# Side-chain swaps in a nanobody against a Hypsizygus marmoreus amidohydrolase-related domain-containing protein

The target is an amidohydrolase-related domain-containing protein from Hypsizygus marmoreus, possibly a single domain of it.

Target sequence: MSVKVCGYLVNEEAVLQHGIQMGLGTDGDMYTRSDTMCDSFIDIMGRAGLLGHARWVGVMVKGELRRCIALGNNDPYDYLPMPSREKIDQLKKVLHIEKEPRWYIYA

Starting nanobody, numbered sequentially along the chain: QVQLQESGGGLVQAGGSLRLSCVASGRNIRSTIDVWFRQAPGKERKFVAAIGKRRKYLAESVKGRFTISRDNAKNTVHLQMNSLKPEDTAVYYCHSRPFGHFGSYWGKGTQVTVSS

The predicted pose of the binder on its target:
């Protein structure tokens, strides 16, 4: 069974640069970048009111691994229900995105 | 598998302080987001605080009163709770999730009761 997640594809470089700009880390090797993006993600999701809910996960898009801010999934064994419209709208404001979240195949 | 154990809960008078601890075992060193949630009887579980490598984030209702910290050498996350109010009464759960993957781990919870 393919698990799908609903959310927004991540621009990893933008998330990294946000973290650096906010003084949360630096660029560097993959571990340093991961730590910086993790702290950046915490900052972003906190502002959106989604920190206790949203996940940063891998998805497959046209055969390539991408990262996704997952808001929900269809996994019956680790179910993540979609958040309220209000929280989705707040995330859209924080990320400056007008499009709706879409479903992707979980990697 | 990762196991989480909370401690430090109890009964305290309003205005008092408590320090909760969450000790993780079996956890590999990777970027994680560690979170405290709380749940009052008959209510939904609510976010209290989160910590990554450096970034800390506190719910508005506890900002200025609670502090979250991590001791990586002991695989322990702390929640320092000051100026406690009766509305802080809840079971407090620690929660750990790897960055980049689904899956997460929950502790069993520790009761905090704040009397008037």
């Amino acid at each position: 069974m393919s698990v799908k997640v609903c959310g927004y594809l991540v621009n990893e470089e933008a998330v990294l640069q946000h973290g650096i700009q906010m003084g949360l880390g630096t660029d560097g090797d993959m571990y340093t970048r991961s730590d910086t993006m993790c702290d950046s993600f915490i900052d972003i999701m906190g502002r959106a009111g989604l920190l206790g809910h949203a996940r940063w996960v891998g998805v497959m898009v046209k055969g390539e691994l991408r990262r996704c801010i997952a808001l929900g999934n269809n996994d019956p064994y680790d179910y993540l229900p979609m958040p309220s419209r209000e929280k989705i709208d707040q995330l859209k404001k924080v990320l400056h995105i007008e499009k709706e979240p879409r479903w992707y195949i979980y990697a | 598998q990762v196991q989480l154990q909370e401690s430090g809960g109890g009964l305290v008078q309003a205005g008092g302080s408590l320090r909760l601890s969450c000790v993780a075992s079996g956890r590999n060193i990777r970027s994680t987001i560690d979170v405290w949630f709380r749940q009052a009887p008959g209510k939904e579980r609510k976010f209290v605080a989160a910590i990554g490598k450096r970034r800390k984030y506190l719910a508005e209702s506890v900002k200025g009163r609670f502090t979250i910290s991590r001791d990586n050498a002991k695989n322990t996350v702390h929640l320092q709770m000051n100026s406690l109010k009766p509305e802080d009464t809840a079971v407090y759960y620690c929660h750990s999730r790897p960055f980049g993957h689904f899956g997460s781990y929950w502790g069993k919870g520790t009761q905090v009761t704040v009397s008037s």

None of these binders has been made or assayed, so all structures and effects on binding are predictions.

## T32V and I33L

Both swaps lie in CDR1, where T32 grazes target C38 and I33 rests against C38, F41 and I42 on a target helix. The candidate greatly underperforms in silico against the reference (the best design so far, here the starting one). No reliable pose emerges, and neither swap can be singled out.

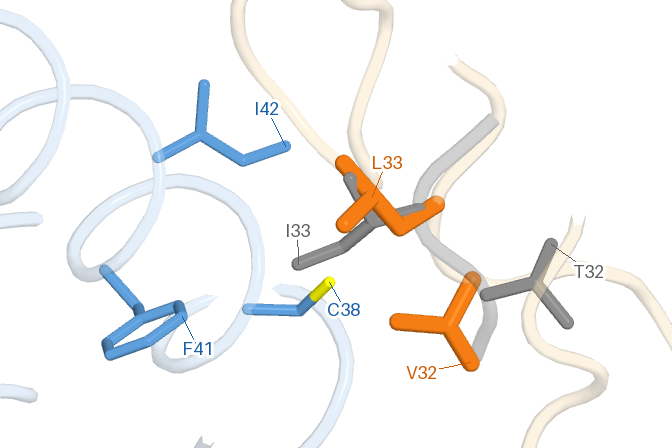
T32V and I33L overlaid on the earlier pose near target C38, F41 and I42, with old side chains gray, new ones orange and target residues blue. Here and below, any dashes link polar atoms that lie close in one sampled model; the description keeps to bonds found in a majority of the models.

## S31N

S31 in CDR1 hydrogen-bonds to target S34 and D35. With asparagine there, predicted affinity increases, and the candidate becomes the reference. N31 keeps both bonds and adds packing against D35 and C38, suggesting that the larger neutral side chain fills space along the helix.

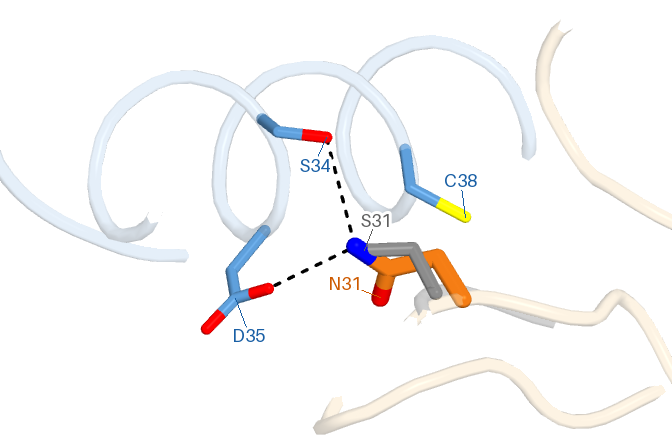
S31N with target S34, D35 and C38.

## A50E and F99K

A50 in CDR2 touches target L51, while F99 in CDR3 sits among target M37, C38, F41 and W56. Predicted affinity decreases sharply, and the model finds no convincing placement. Each swap puts a charge against nonpolar surface, so either could be responsible.

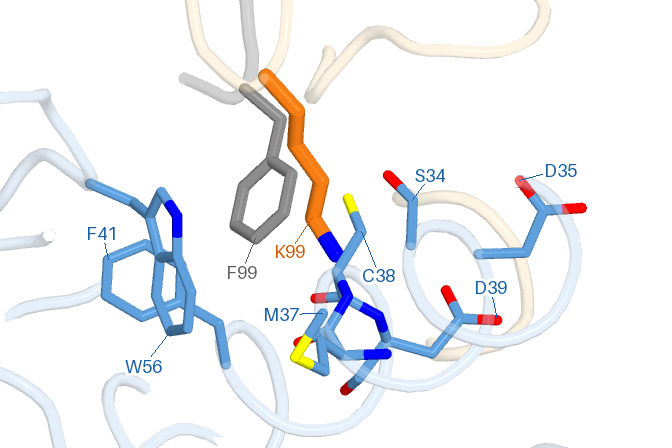
F99K overlaid on the earlier pose, with target M37, C38, F41 and W56.

## F102W

F102 in CDR3 contacts target V5, R55, V57, A70, N73, L80 and Y106. Tryptophan leaves predicted affinity essentially unchanged and is not adopted. It gives up V5 and A70 and gains a hydrogen bond to target D78, while binder G103 loses its own bond to D78. Gains and losses may cancel.

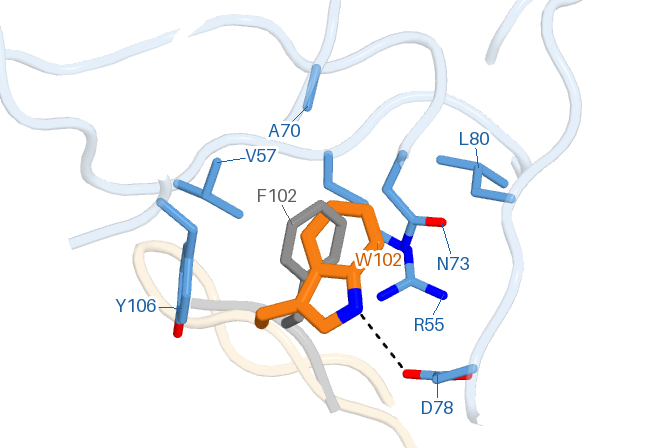
F102W with target R55, V57, D78, L80 and Y106.

## I51P and G52L

In CDR2, I51 just reaches target I42, and G52 brushes D39 and I42. This pair underperforms in silico by a wide margin and yields no dependable pose. Proline could distort the binder's backbone, and leucine could crowd the target helix, but their effects are not separated.

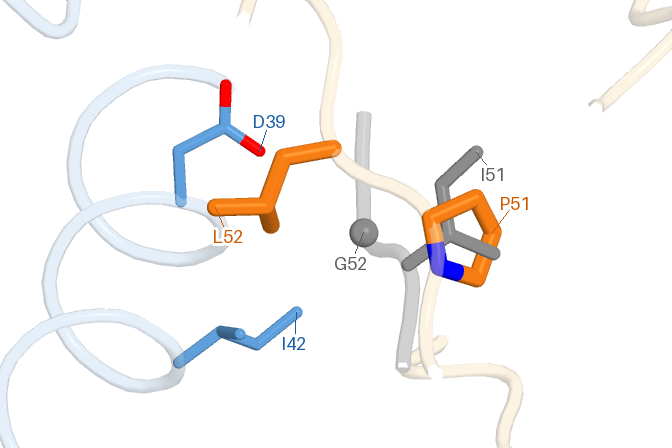
I51P and G52L with target D39 and I42.

## G103V

The backbone of G103 in CDR3 hydrogen-bonds to target D78. Valine decreases predicted affinity. It makes no stable target contact, and binder H101 also loses its backbone bond to target W56. The loop probably relies on glycine's small size or flexibility to lie against the target.

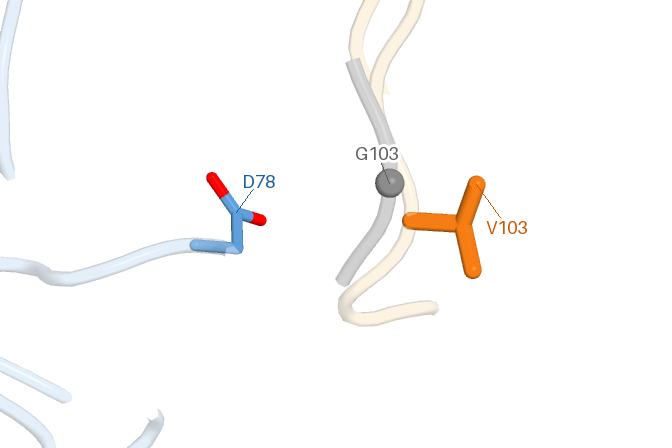
G103V with target D78.

## R55I and F99Y

Binder R55 in CDR2 lies against target L24, D39, I42 and D43, forming a salt bridge with D43, and F99 occupies the pocket beside target W56. The candidate underperforms the reference in silico. I55 keeps the packing but lacks the salt bridge. Y99 touches the same residues as phenylalanine, although neighboring G100 loses its backbone bond to target W56. Either swap may contribute.

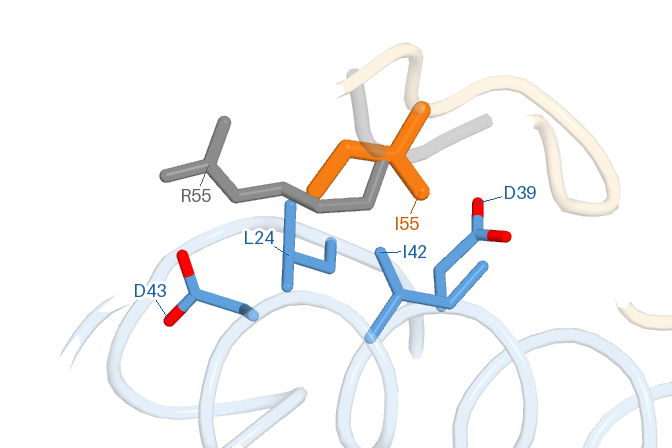
R55I with target L24, D39, I42 and D43.

## I33L and F99D

I33 in CDR1 and F99 in CDR3 both contact target C38 and F41. Swapping them together brings a large decrease in predicted affinity, with no trustworthy pose. Aspartate is a poor chemical match for a nonpolar pocket, but I33L, present in an earlier steep decline, may also be at fault.

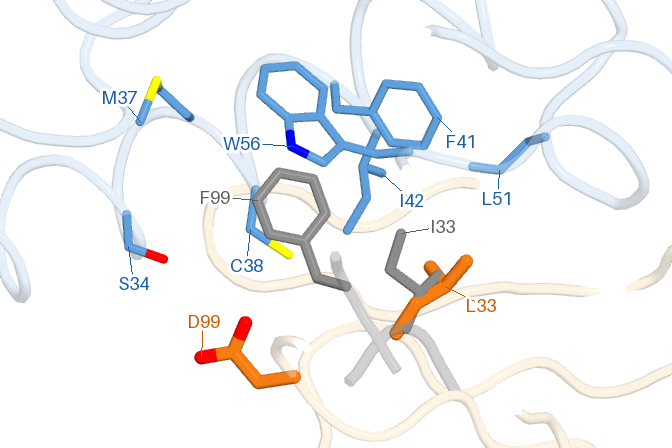
I33L and F99D overlaid on the earlier pose, with target C38, F41, I42 and W56.

## F99L

Here only F99 changes, in its pocket of target M37, C38, F41 and W56. Predicted affinity decreases. Leucine reaches target S34 but no longer touches F41, and binder I33 loses contact with C38. Hydrophobicity alone seems insufficient, and the shape of the phenyl ring probably matters.

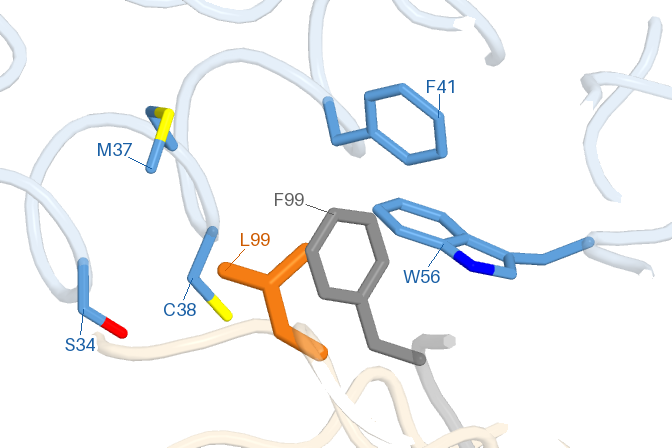
F99L with target S34, M37, C38, F41 and W56.

## R55A and F102M

Binder R55 supplies the CDR2 salt bridge to target D43, and F102 covers the broad patch around target V57 and Y106. The candidate outperforms the reference in silico and replaces it. A55 still touches target L24, D39 and I42, while M102 retains target R55, V57 and Y106, and both keep their backbone hydrogen bonds. Binder N31 loses its bond to target S34. These reduced contacts do not explain the gain, and neither swap can be credited alone.

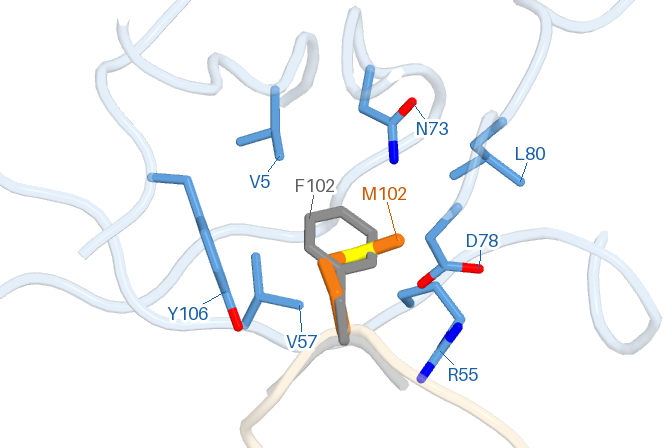
F102M with target R55, V57, L80 and Y106.

## N31D and S104N

N31 in CDR1 hydrogen-bonds to target D35 and packs against D35 and C38, while S104 in CDR3 has only glancing contact with target R55. Predicted affinity decreases steeply. D31 bonds to target S34 but loses the packing and places a negative charge near D35, while N104 bonds to target D78. Repulsion at position 31 is a plausible cause, though this pair does not isolate it.

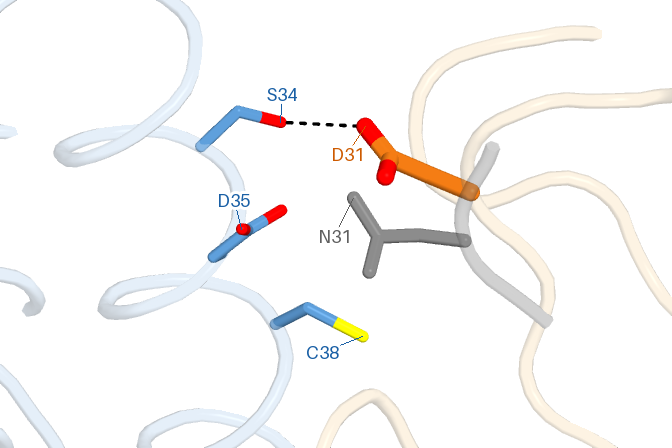
N31D with target S34, D35 and C38.

## G52D

Binder G52 in CDR2 makes faint contact with target D39 and I42. With aspartate, the candidate heavily underperforms in silico and has no credible pose. Charge repulsion from D39 is possible, but the similar result for the pair containing G52L suggests there is little room for a side chain.

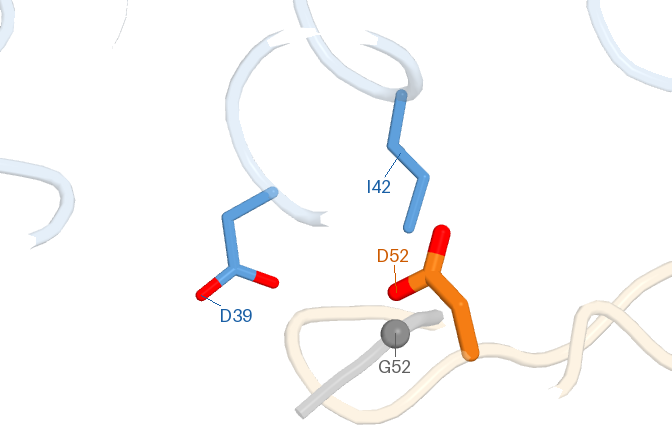
G52D with target D39 and I42.

## F99Y

This swap, now made alone, adds a hydroxyl to the CDR3 ring that contacts target M37, C38, F41 and W56. The decrease in predicted affinity is large. Y99 hydrogen-bonds to W56 but loses F41, and binder N31 no longer packs against C38. Tyrosine kept F41 in the earlier paired candidate, which also underperformed, so the common problem may be accommodating the hydroxyl.

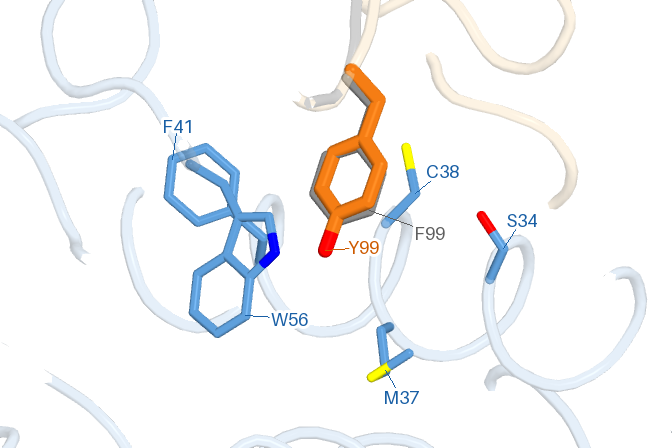
F99Y with target M37, C38, F41 and W56.

## R97Y

R97 in CDR3 hydrogen-bonds to the backbone of target L51 and A54 and lies against target R55, another positive residue. Tyrosine outperforms it in silico, giving a new reference. Y97 packs against target G52 and R55 and bonds to the G52 backbone, while binder M102 gains contact with target L80. Relief of charge repulsion likely helps.

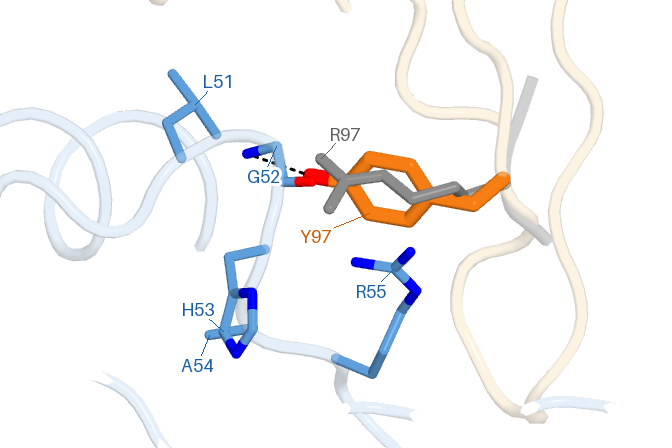
R97Y with target L51, G52, A54 and R55.

## S104N

S104 in CDR3 lightly touches target R55 and D78. Predicted affinity holds about level with asparagine, so serine stays. N104 hydrogen-bonds to both residues, but binder H101 loses its bond to target W56 and M102 loses target L80, perhaps offsetting the gain. This points to N31D as the main liability in the earlier pair, although the reference has since changed.

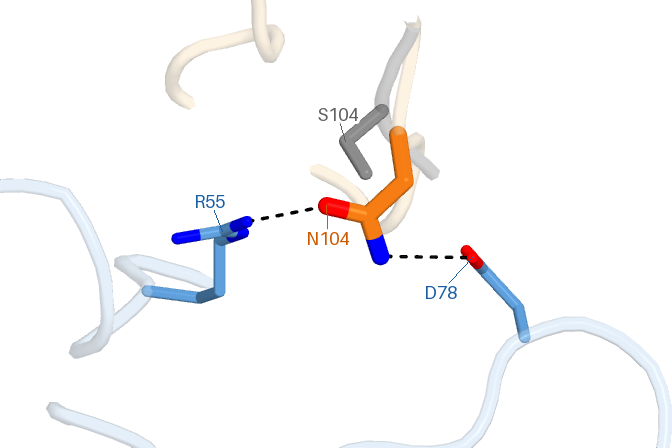
S104N with target R55 and D78.

## R54N

R54 in CDR2 touches target L24 and bonds to target D39 through its backbone. The candidate performs on a par with the reference in silico and is not carried forward. N54 keeps the backbone bond and trades the L24 contact for another bond to D39, so the positive charge appears dispensable.

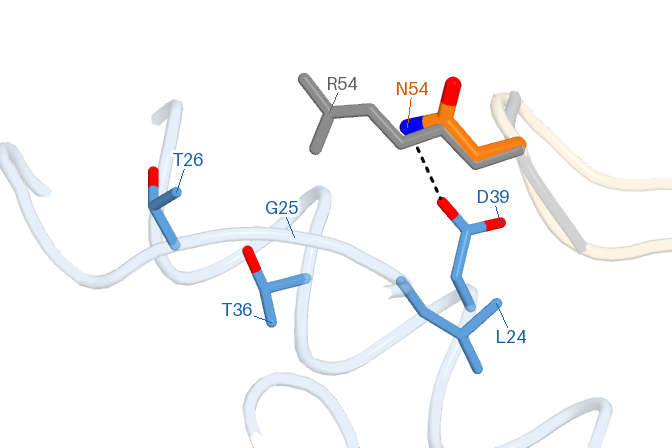
R54N with target L24, G25, T26, T36 and D39.

## K53R

K53 in CDR2 forms a salt bridge with target D35 and a backbone hydrogen bond to target D39. Arginine makes little difference to predicted affinity, and lysine is retained. R53 reproduces both interactions, suggesting that either basic residue suits this acidic stretch.

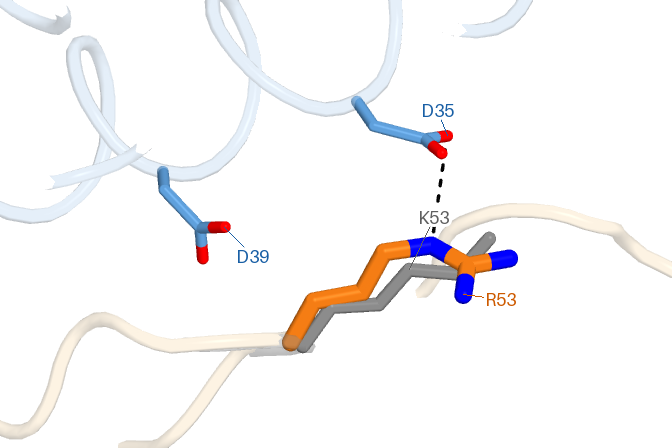
K53R with target D35 and D39.

## Y57V and Y97E

Y57 in CDR2 packs against target G46 and L51 and bonds to the backbone of G46 and R47, while Y97 in CDR3 contacts target G52 and R55. Predicted affinity stays about the same, and the reference stands. V57 keeps only L51. E97 loses the hydrogen bond to G52 but forms a salt bridge with target R55, which also gains bonds to the CDR3 backbone. One swap may compensate for the other.

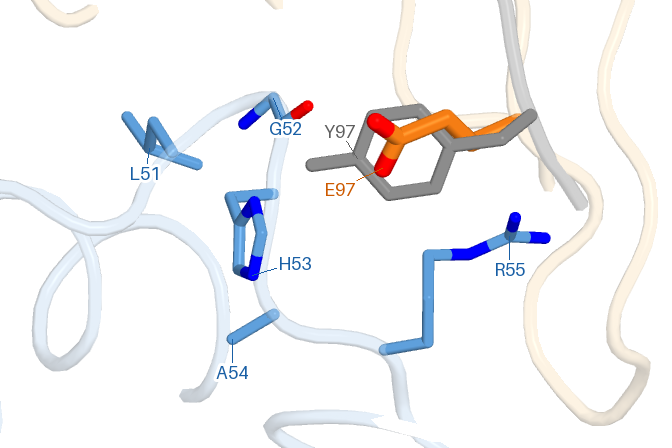
Y97E with target L51, G52, H53, A54 and R55.

## The resulting design

The best design overall carries S31N, R55A, R97Y and F102M. It greatly outperforms the starting nanobody in silico, and its interface is modelled with confidence.

Final sequence: QVQLQESGGGLVQAGGSLRLSCVASGRNIRNTIDVWFRQAPGKERKFVAAIGKRAKYLAESVKGRFTISRDNAKNTVHLQMNSLKPEDTAVYYCHSYPFGHMGSYWGKGTQVTVSS

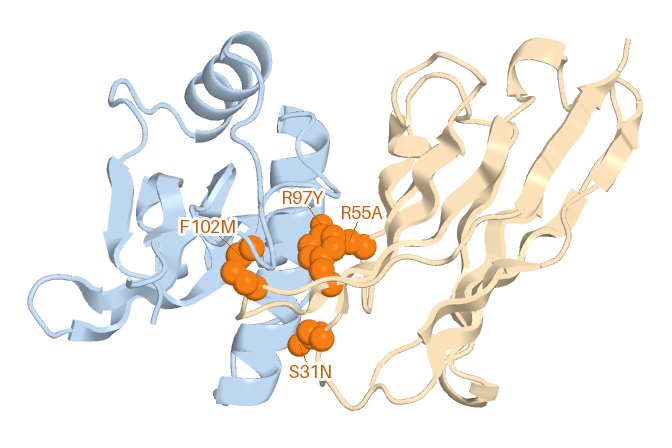
The final complex, with the target pale blue, the binder pale orange and side chains that differ from the start as orange spheres.

## What this target wants from a binder

The predictions favor phenylalanine at binder position 99, in the pocket of target M37, C38, F41 and W56. Leucine and tyrosine both lower predicted affinity, as do pairs that put a charge there. Binder I33 adjoins this pocket and seems worth keeping, although it is never varied alone.

Along the acidic target helix, the models prefer neutral asparagine at binder position 31, lysine or arginine at 53, and glycine at 52. Binder positions 53 to 55 hold target D39 through their backbone, and the arginines at 54 and 55 appear dispensable. Binder F47, A50 and Y57 cover target L51.

Near target R55, the predictions favor tyrosine over arginine at binder position 97, and glutamate is tolerated alongside Y57V. Position 102 accepts several hydrophobic side chains against target V57 and Y106. Binder G100 and H101 pair with the backbone of target W56, and glycine is preferred at 103 beside target D78.

The changes to avoid, on these predictions, are acids facing target D35 or D39, a positive charge at binder position 97, added bulk at 52 or 103, and replacement of F99.